# Redesigning a minibinder for a translation elongation factor-like protein

The target was a translation elongation factor-like protein from a Marinimicrobia bacterium, possibly just one domain of it.

Target sequence: MKEEEIGYVSNFMGNISVVIIEMTSGTLETGDTVHFKGRTTDFSETVSSMQIDHESVDKVKKNDSLGLKVKNKVRKRDKVYKVVD

The starting minibinder, 80 residues long: MKSKKEQLLEVADEMIAFMKKNASSKELEKLVDELKEARDSGNATAEIIQNLIENFVKLDPKYIADAIYFVKKLNKVLSQ

Predicted starting complex, target first:
């Protein structure tokens, strides 16, 4: 299983389970699997929807800041990897 | 050049306008009042602003994209 580092968590809205991801490299599309990794964080999740500003998007790239609903808690500065097999 | 505090107050002002326009219940209106009080007293910190938009959207989830919008603005202010 191969992974590419694509970004990091800049914020987590715990009351609504939404993470803000800052893209630093590569791309991410709906349907991709992301792996959140930090000191207390290690889980994978399939991207079901992403938002930039007030719009749903199906692809994001370097320097985008996106919102994503997740099923598990993440922490600020956790790293985000894309599974690329 | 605006200070971080002034920029946070501007975010609070924009968020007040959004919440006032979209509050559809007394519970949501109370959140608007809380933000206005924080704004008026000079206590609109990033933590308070984020907590209030999260609570607003928890009660009315159709505004999740707006919560993302406001939190991204907060991140931008704090990263300067």
């Amino acid at each position: 299983m191969k992974e590419e580092e694509i970004g990091y968590v800049s914020n987590f809205m715990g009351n609504i389970s939404v993470v803000i991801i800052e893209m630093t490299s590569g791309t991410l599309e709906t349907g991709d699997t992301v792996h959140f990794k930090g000191r207390t964080t290690d889980f994978s999740e399939t991207v079901s929807s992403m938002q930039i500003d007030h719009e749903s998007v199906d692809k994001v790239k370097k320097n985008d800041s996106l919102g994503l609903k997740v099923k598990n808690k993440v922490r600020k500065r956790d790293k985000v990897y894309k599974v690329v097999d | 050049m605006k200070s971080k505090k002034e920029q946070l107050l501007e975010v609070a002002d924009e968020m007040i306008a959004f919440m006032k326009k979209n509050a559809s219940s007394k519970e949501l209106e109370k959140l608007v009042d809380e933000l206005k009080e924080a704004r008026d007293s000079g206590n609109a910190t990033a933590e308070i602003i984020q907590n209030l938009i999260e609570n607003f959207v928890k009660l009315d989830p159709k505004y999740i994209a707006d919560a993302i919008y406001f939190v991204k603005k907060l991140n931008k202010v704090l990263s300067q």

The site lay across several of the target's strands and adjoining loops. Met13, Ile16, Val18 and Ile20 offered hydrophobic surface, while Ser10, Asn11, Asn15, Gln51, Asp53 and His54 offered polar partners. The binder met them with its third and fourth helices.

All structures and binding effects described here were computed, and none were measured. Each candidate was made from the best design so far, called the template, and compared with it.

1. I64Y and A67W put two aromatic residues into helix 4, where Ile64 had only grazed the target's Val18 and Gln51, and Ala67 its Met13 and Ile16. This binder was predicted to underperform the template by a wide margin, and no reliable bound structure emerged. The rings may have been too bulky, though the effect of each could not be separated.

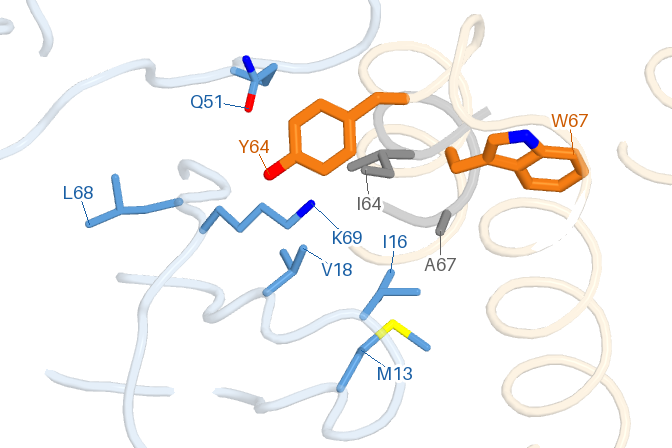
I64Y and A67W near target Met13, Ile16, Val18 and Gln51, with old side chains in gray, new ones in orange and target residues in blue. The close-ups each come from a single predicted structure, whose polar contacts are dashed; the text counts only contacts that most of the models share.

2. E54V came paired with K72P. Glu54 had rested against the target's Met13 and Asn15 and hydrogen-bonded to the backbone of Gly14 and Asn15. Lys72 had formed a salt bridge with target Asp53 and a hydrogen bond to the backbone of target Ser65. The pair was expected to weaken the complex greatly, and the binder could not be placed with confidence. Neither new side chain can make those polar bonds, and proline may also have distorted helix 4.

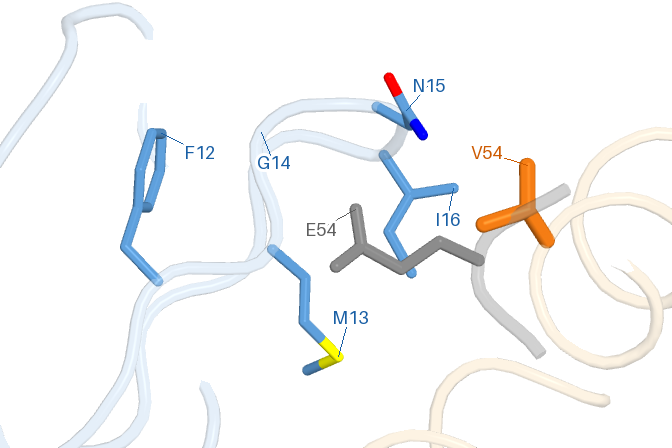
E54V beside target Met13, Gly14 and Asn15.

3. K58A shortened a helix 3 lysine that had brushed the target's Asn15 and Ile16. Predicted affinity stayed about level, and the template was retained. Alanine made the same faint contacts, suggesting that the long, charged chain had contributed little.

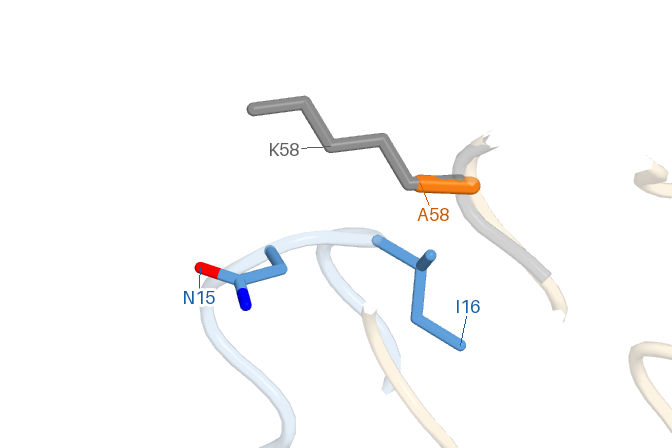
K58A near target Asn15 and Ile16.

4. K72L replaced the lysine bonded to target Asp53 and Ser65, while L78E changed a residue with no lasting target contact. The pair was predicted to be an improvement and became the new template. Leu72 nestled against the target's Ile20, Ile52, Ser65 and Leu66, whereas Glu78 stayed out of the interface. Elsewhere, binder Gln50, Tyr69 and Val71 gained packing against target Met13, Asp53 and Ile20 respectively, and Ala65 lost its contact with target His54. Burying hydrophobic surface was probably worth more than the salt bridge, whose partners can also be satisfied by water.

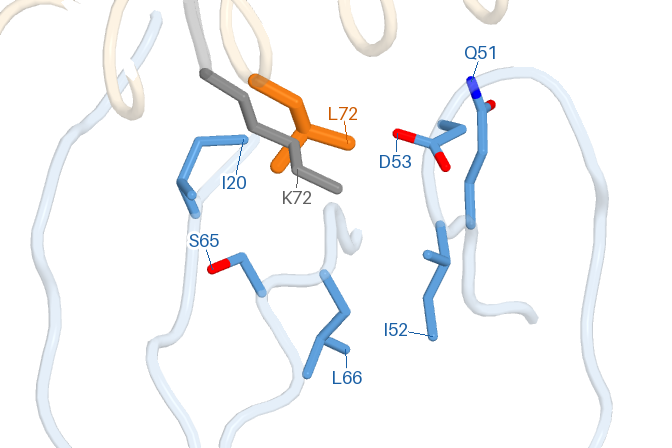
K72L among target Ile20, Ile52, Asp53, Ser65 and Leu66.

5. A67Q lengthened the alanine sitting just within reach of target Met13 and Ile16. Following this substitution, modelled binding was reduced. Gln67 packed against both residues and hydrogen-bonded to target Asn15. However, binder Gln50 and Glu54 lost their packing on Met13, and Glu54 lost its bond to the target's Gly14 backbone. Making room for glutamine apparently disturbed more valuable contacts on helix 3.

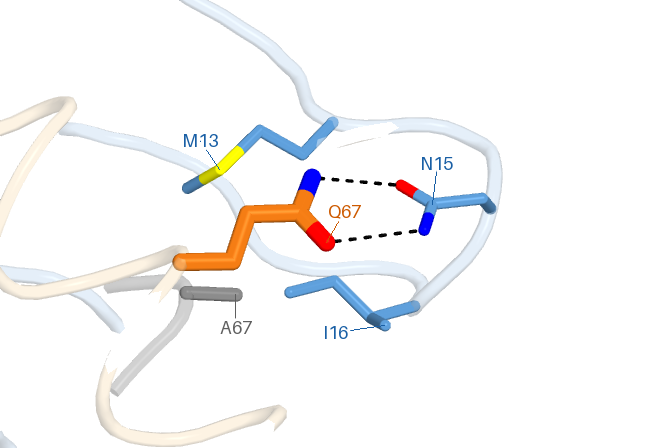
A67Q with target Met13, Asn15 and Ile16.

6. E54S trimmed the glutamate that held the target's Met13 to Asn15 stretch. The resulting binder was predicted to fall short of the template. Serine only skimmed target Met13, Asn15 and Ile16. Although polar, it was probably too short to reach the loop backbone.

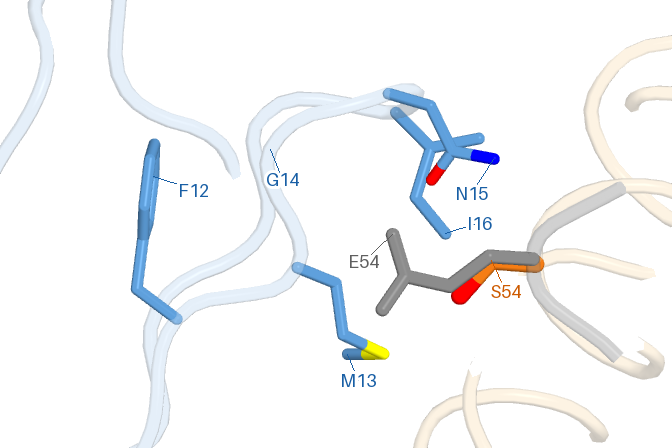
E54S alongside target residues Phe12 to Ile16.

7. L72K restored lysine in place of the leucine lying against target Ile20, Ile52, Ser65 and Leu66. The reversal was expected to weaken the complex. Lysine recovered its bonds to target Asp53 and Ser65 and still touched Ile20, but gave up Ile52 and Leu66. Because the binder kept Glu78, this pointed to leucine as the source of the gain in candidate 4.

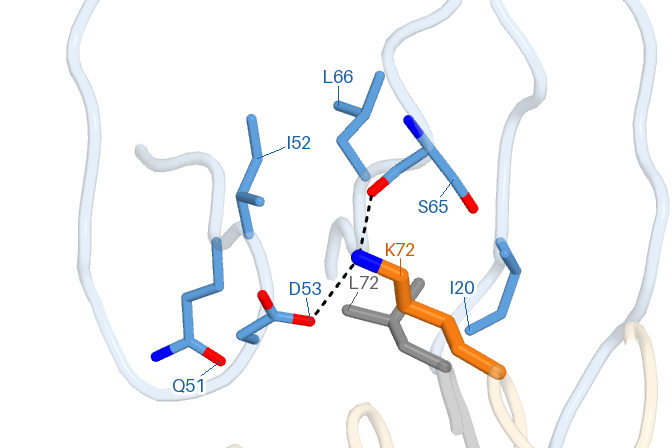
L72K with target Ile20, Ile52, Asp53, Ser65 and Leu66.

8. A65S added a hydroxyl to binder Ala65, whose backbone already hydrogen-bonded to target Gln51. Predicted affinity went up, and the substitution joined the template. Serine kept the backbone bond and added one from its side chain to the same glutamine. It likely helped by reaching a nearby polar partner with very little extra bulk.

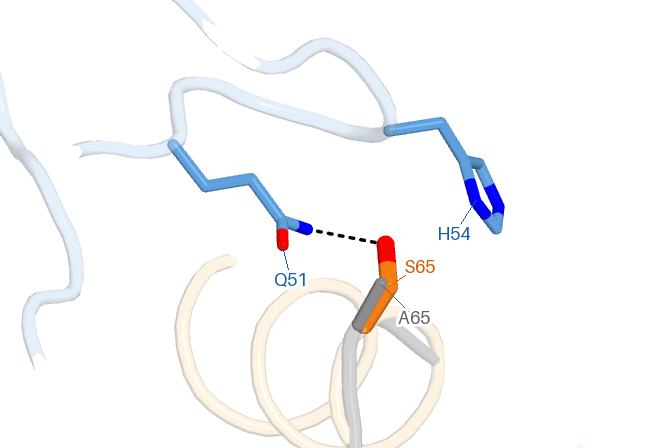
A65S beside target Gln51 and His54.

9. I64L changed the branching of an isoleucine that by now packed against target Ile16 and Val18. The prediction was a setback. Leucine made only glancing contact with those residues, and binder Leu72 lost its packing on target Leu66. With size and hydrophobicity so similar, shape was the likely cause.

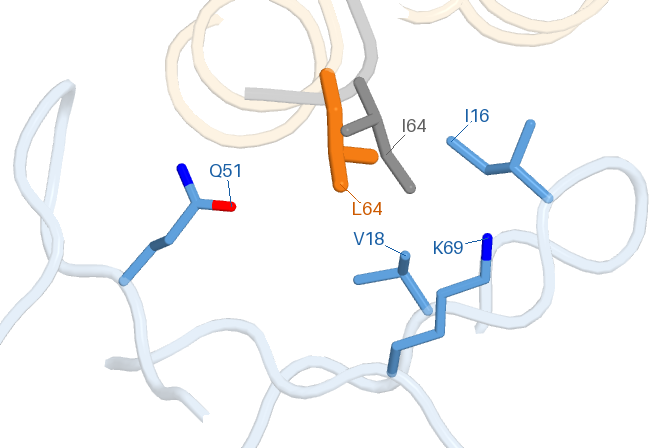
I64L near target Ile16, Val18, Gln51 and Lys69.

10. L72K was tried again, now on the template carrying A65S, removing the leucine's contacts around target Ile20 and Ile52. After the swap, computed binding was reduced. The salt bridge to target Asp53 returned, and binder Ser65 and Asp66 gained packing on target His54, but Lys72 packed only against the target's Ser65. Charge pairing again seemed a poor trade for hydrophobic contact.

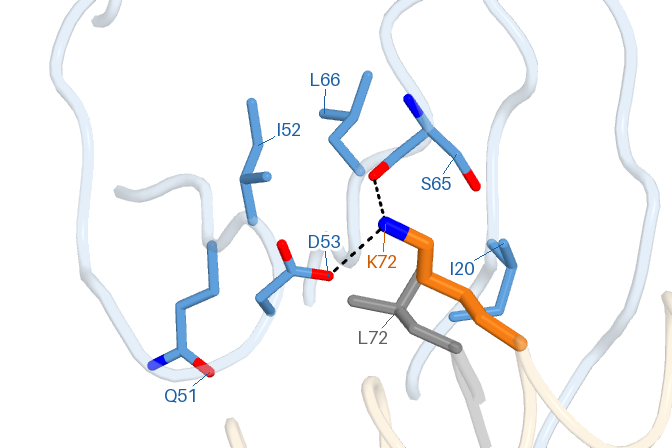
L72K amid target Ile20, Gln51, Ile52, Asp53, Ser65 and Leu66.

11. Q50M and D66R altered both contact helices. Gln50 had hydrogen-bonded to the target's Asn11 and Phe12 backbone and leaned on Met13, while Asp66 had scarcely reached target His54. This binder was predicted to trail far behind the template. Arg66 packed against and hydrogen-bonded to His54, but Met50 merely rested on Asn11. Losing the glutamine's hydrogen bonds was a plausible cause, although the arginine could also have been costly.

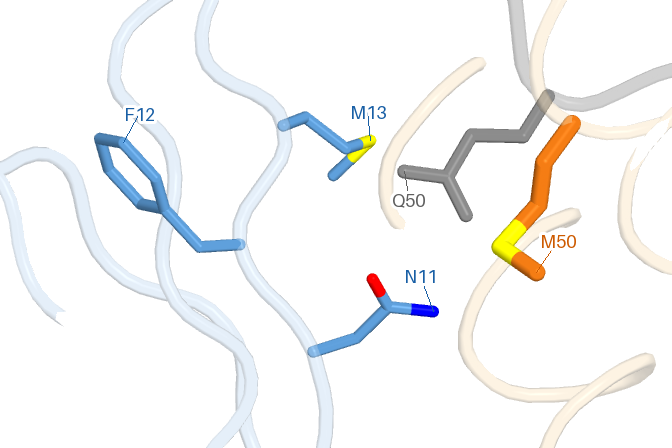
Q50M next to target Asn11, Phe12 and Met13.

12. E54Y put an aromatic ring where glutamate had bonded to the backbone of target Gly14 and Asn15. It was expected to weaken the complex severely, and no dependable binding arrangement was found. Together with the serine result, this suggested that the loop suited both glutamate's reach and its carboxylate, a good acceptor for backbone NH groups.

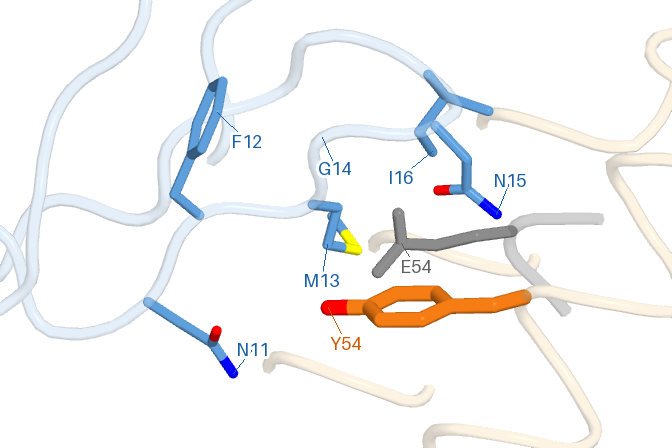
E54Y alongside target residues Asn11 to Ile16.

13. N55Y replaced a hydrogen-bond partner of target Asn15, and I68D replaced an isoleucine lying against target Val18 and Gln51. Predicted affinity dropped sharply, leaving no trustworthy structure to inspect. Pressing a charge against hydrophobic surface is usually expensive, but the lost bond or added bulk at position 55 may have mattered too.

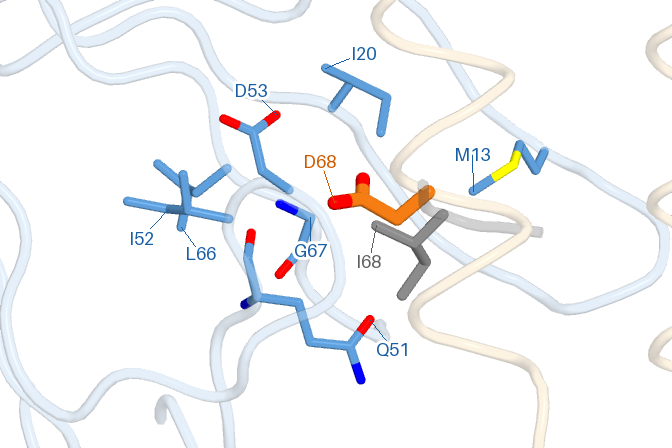
I68D among target Met13, Ile20, Gln51 and Gly67.

14. I64Q exchanged the isoleucine on target Ile16 and Val18 for a polar amide. It was predicted to be an improvement and was carried forward. Gln64 gave up that packing and hydrogen-bonded to target Lys69, while binder Gln50 and Val57 lost packing on target Met13 and Ile16 respectively. Leucine had also loosened the packing here, but glutamine supplied a new polar bond, which may explain the difference.

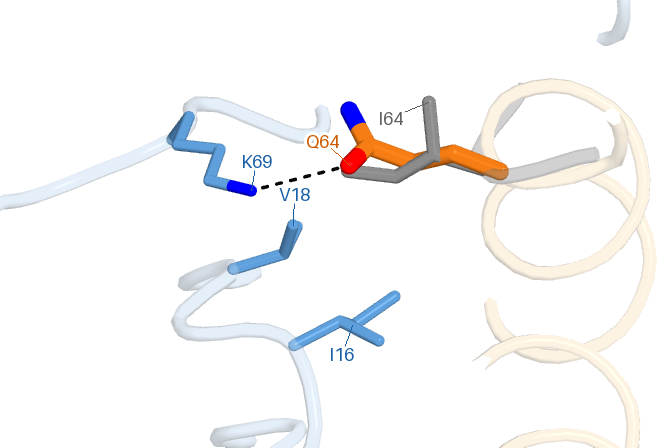
I64Q with target Ile16, Val18 and Lys69.

15. Y69K and N75K introduced two lysines into helix 4. Tyr69 had lain against target Asp53 and His54, and Asn75 had hydrogen-bonded to target Ser10 and Asn11. Following these substitutions, modelled binding was greatly reduced, and the binder's placement became uncertain. Losing the ring's packing, the amide's bonds or both could have been responsible.

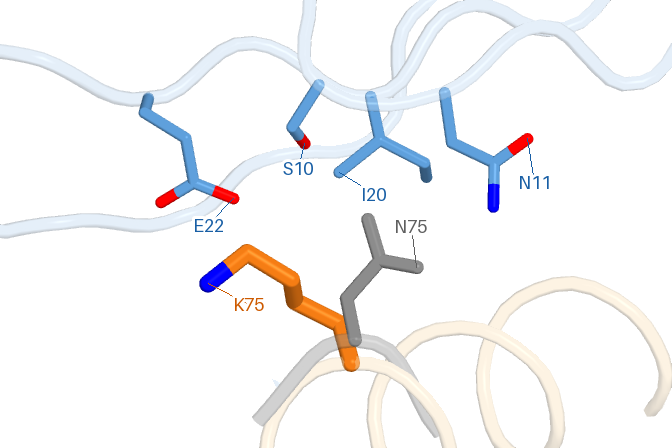
N75K near target Ser10, Asn11, Ile20 and Glu22.

16. A67V enlarged the alanine that lightly touched target Met13 and Ile16. The valine version was predicted to bind far less well than the template. Its own contacts remained faint, while binder Val57 regained target Ile16 and Gln50 lost its bond to the target's Phe12 backbone. A branched side chain may have fitted poorly, but the contacts did not explain so large a drop.

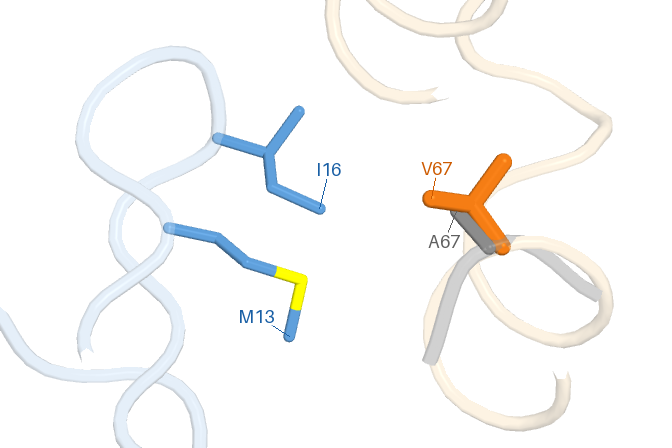
A67V beside target Met13 and Ile16.

17. A67G removed the same alanine's methyl group from beside target Met13 and Ile16. The complex was expected to be about as stable as before, so the template kept alanine. Glycine just grazed Met13, and binder Val57 regained packing on Ile16. Staying small seemed to matter more here than touching the target.

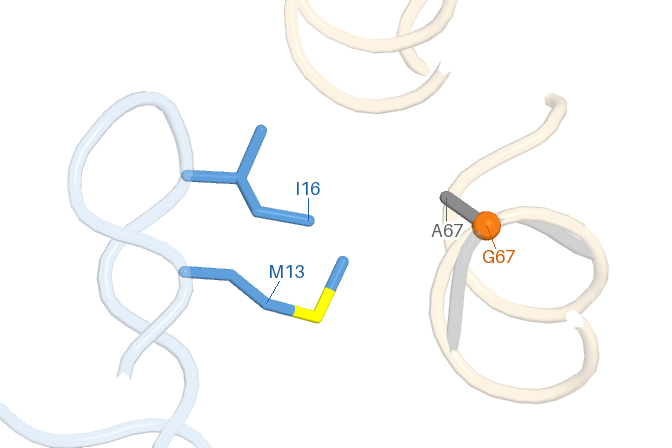
A67G beside target Met13 and Ile16.

18. I68Y placed a larger, aromatic side chain where isoleucine met target Val18 and Gln51. Computed affinity fell steeply. Tyrosine made extensive contacts, including hydrogen bonds to the target backbone at Gln51, Ser65, Leu66 and Gly67. Yet binder Ser65 lost its side-chain bond to Gln51, and Tyr69 and Val71 lost packing on target Asp53 and Ile20 respectively. The ring may have wedged itself in at its neighbors' expense.

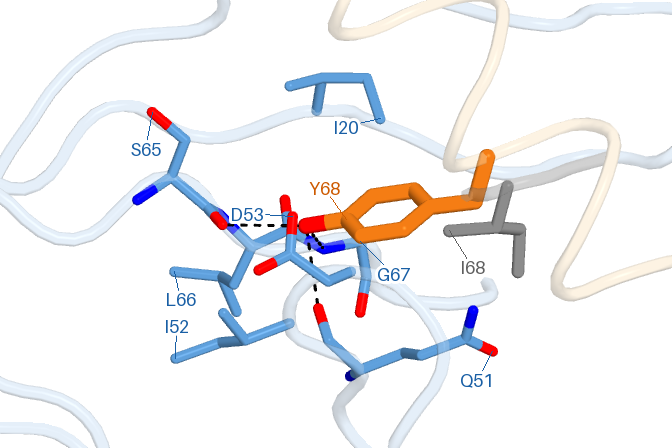
I68Y among target Ile20, Gln51, Ser65, Leu66 and Gly67.

19. Y69H changed the ring on target Asp53 and His54, and L72E replaced the leucine against target Ile20, Ile52, Ser65 and Leu66. Together they were predicted to be a major setback. His69 hardly reached the tyrosine's former partners, Glu72 sat close to the negatively charged Asp53, and binder Gln64 lost its bond to target Lys69. Charge repulsion and lost packing probably both contributed, though neither substitution was tested alone.

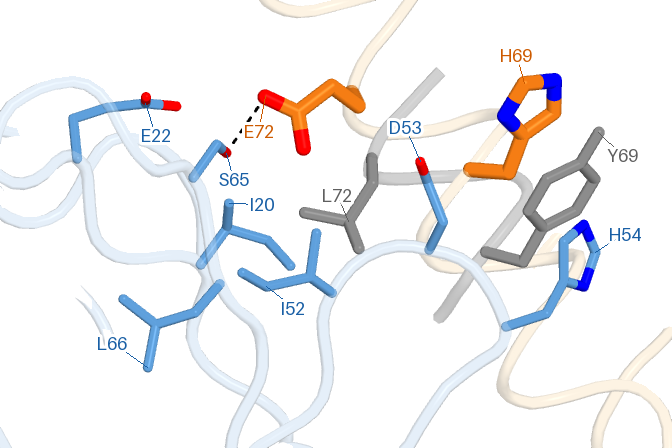
L72E and Y69H with target Ile20, Ile52, Asp53 and His54.

The best design overall was candidate 14, which carried I64Q, A65S, K72L and L78E. It was predicted to bind far better than the starting design, and its interface was modelled with confidence.

Final sequence: MKSKKEQLLEVADEMIAFMKKNASSKELEKLVDELKEARDSGNATAEIIQNLIENFVKLDPKYQSDAIYFVLKLNKVESQ

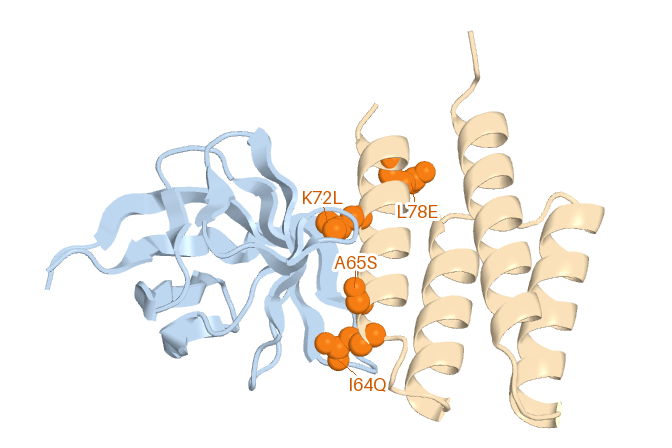
The final complex, with the target in pale blue, the binder in pale orange and side chains that differ from the start as orange spheres.

On binder helix 4, the predictions favored a hydrophobic middle: Ile68 on target Val18 and Gln51, Val71 on target Met13 and Ile20, and Leu72 on target Ile20, Ile52 and Leu66. Leucine was preferred at 72 even over a salt-bridging lysine. Polar residues with a partner in reach did well nearby, namely Gln64 for target Lys69 and Ser65 for target Gln51. On helix 3, the predictions favored glutamate at 54, bonded to the target's Gly14 and Asn15 backbone. The binder's amides at 50, 55 and 75 and its ring at 69 also carried the interface, although they were changed only in paired substitutions.

The predictions argued against anything larger than alanine at binder position 67, a short or aromatic residue at 54, leucine at 64 and tyrosine at 68. Less directly, they discouraged negative charge at 68 or 72. Extra contacts were no guarantee of better predicted binding, especially when a larger side chain gained them while its neighbors lost their hydrogen bonds.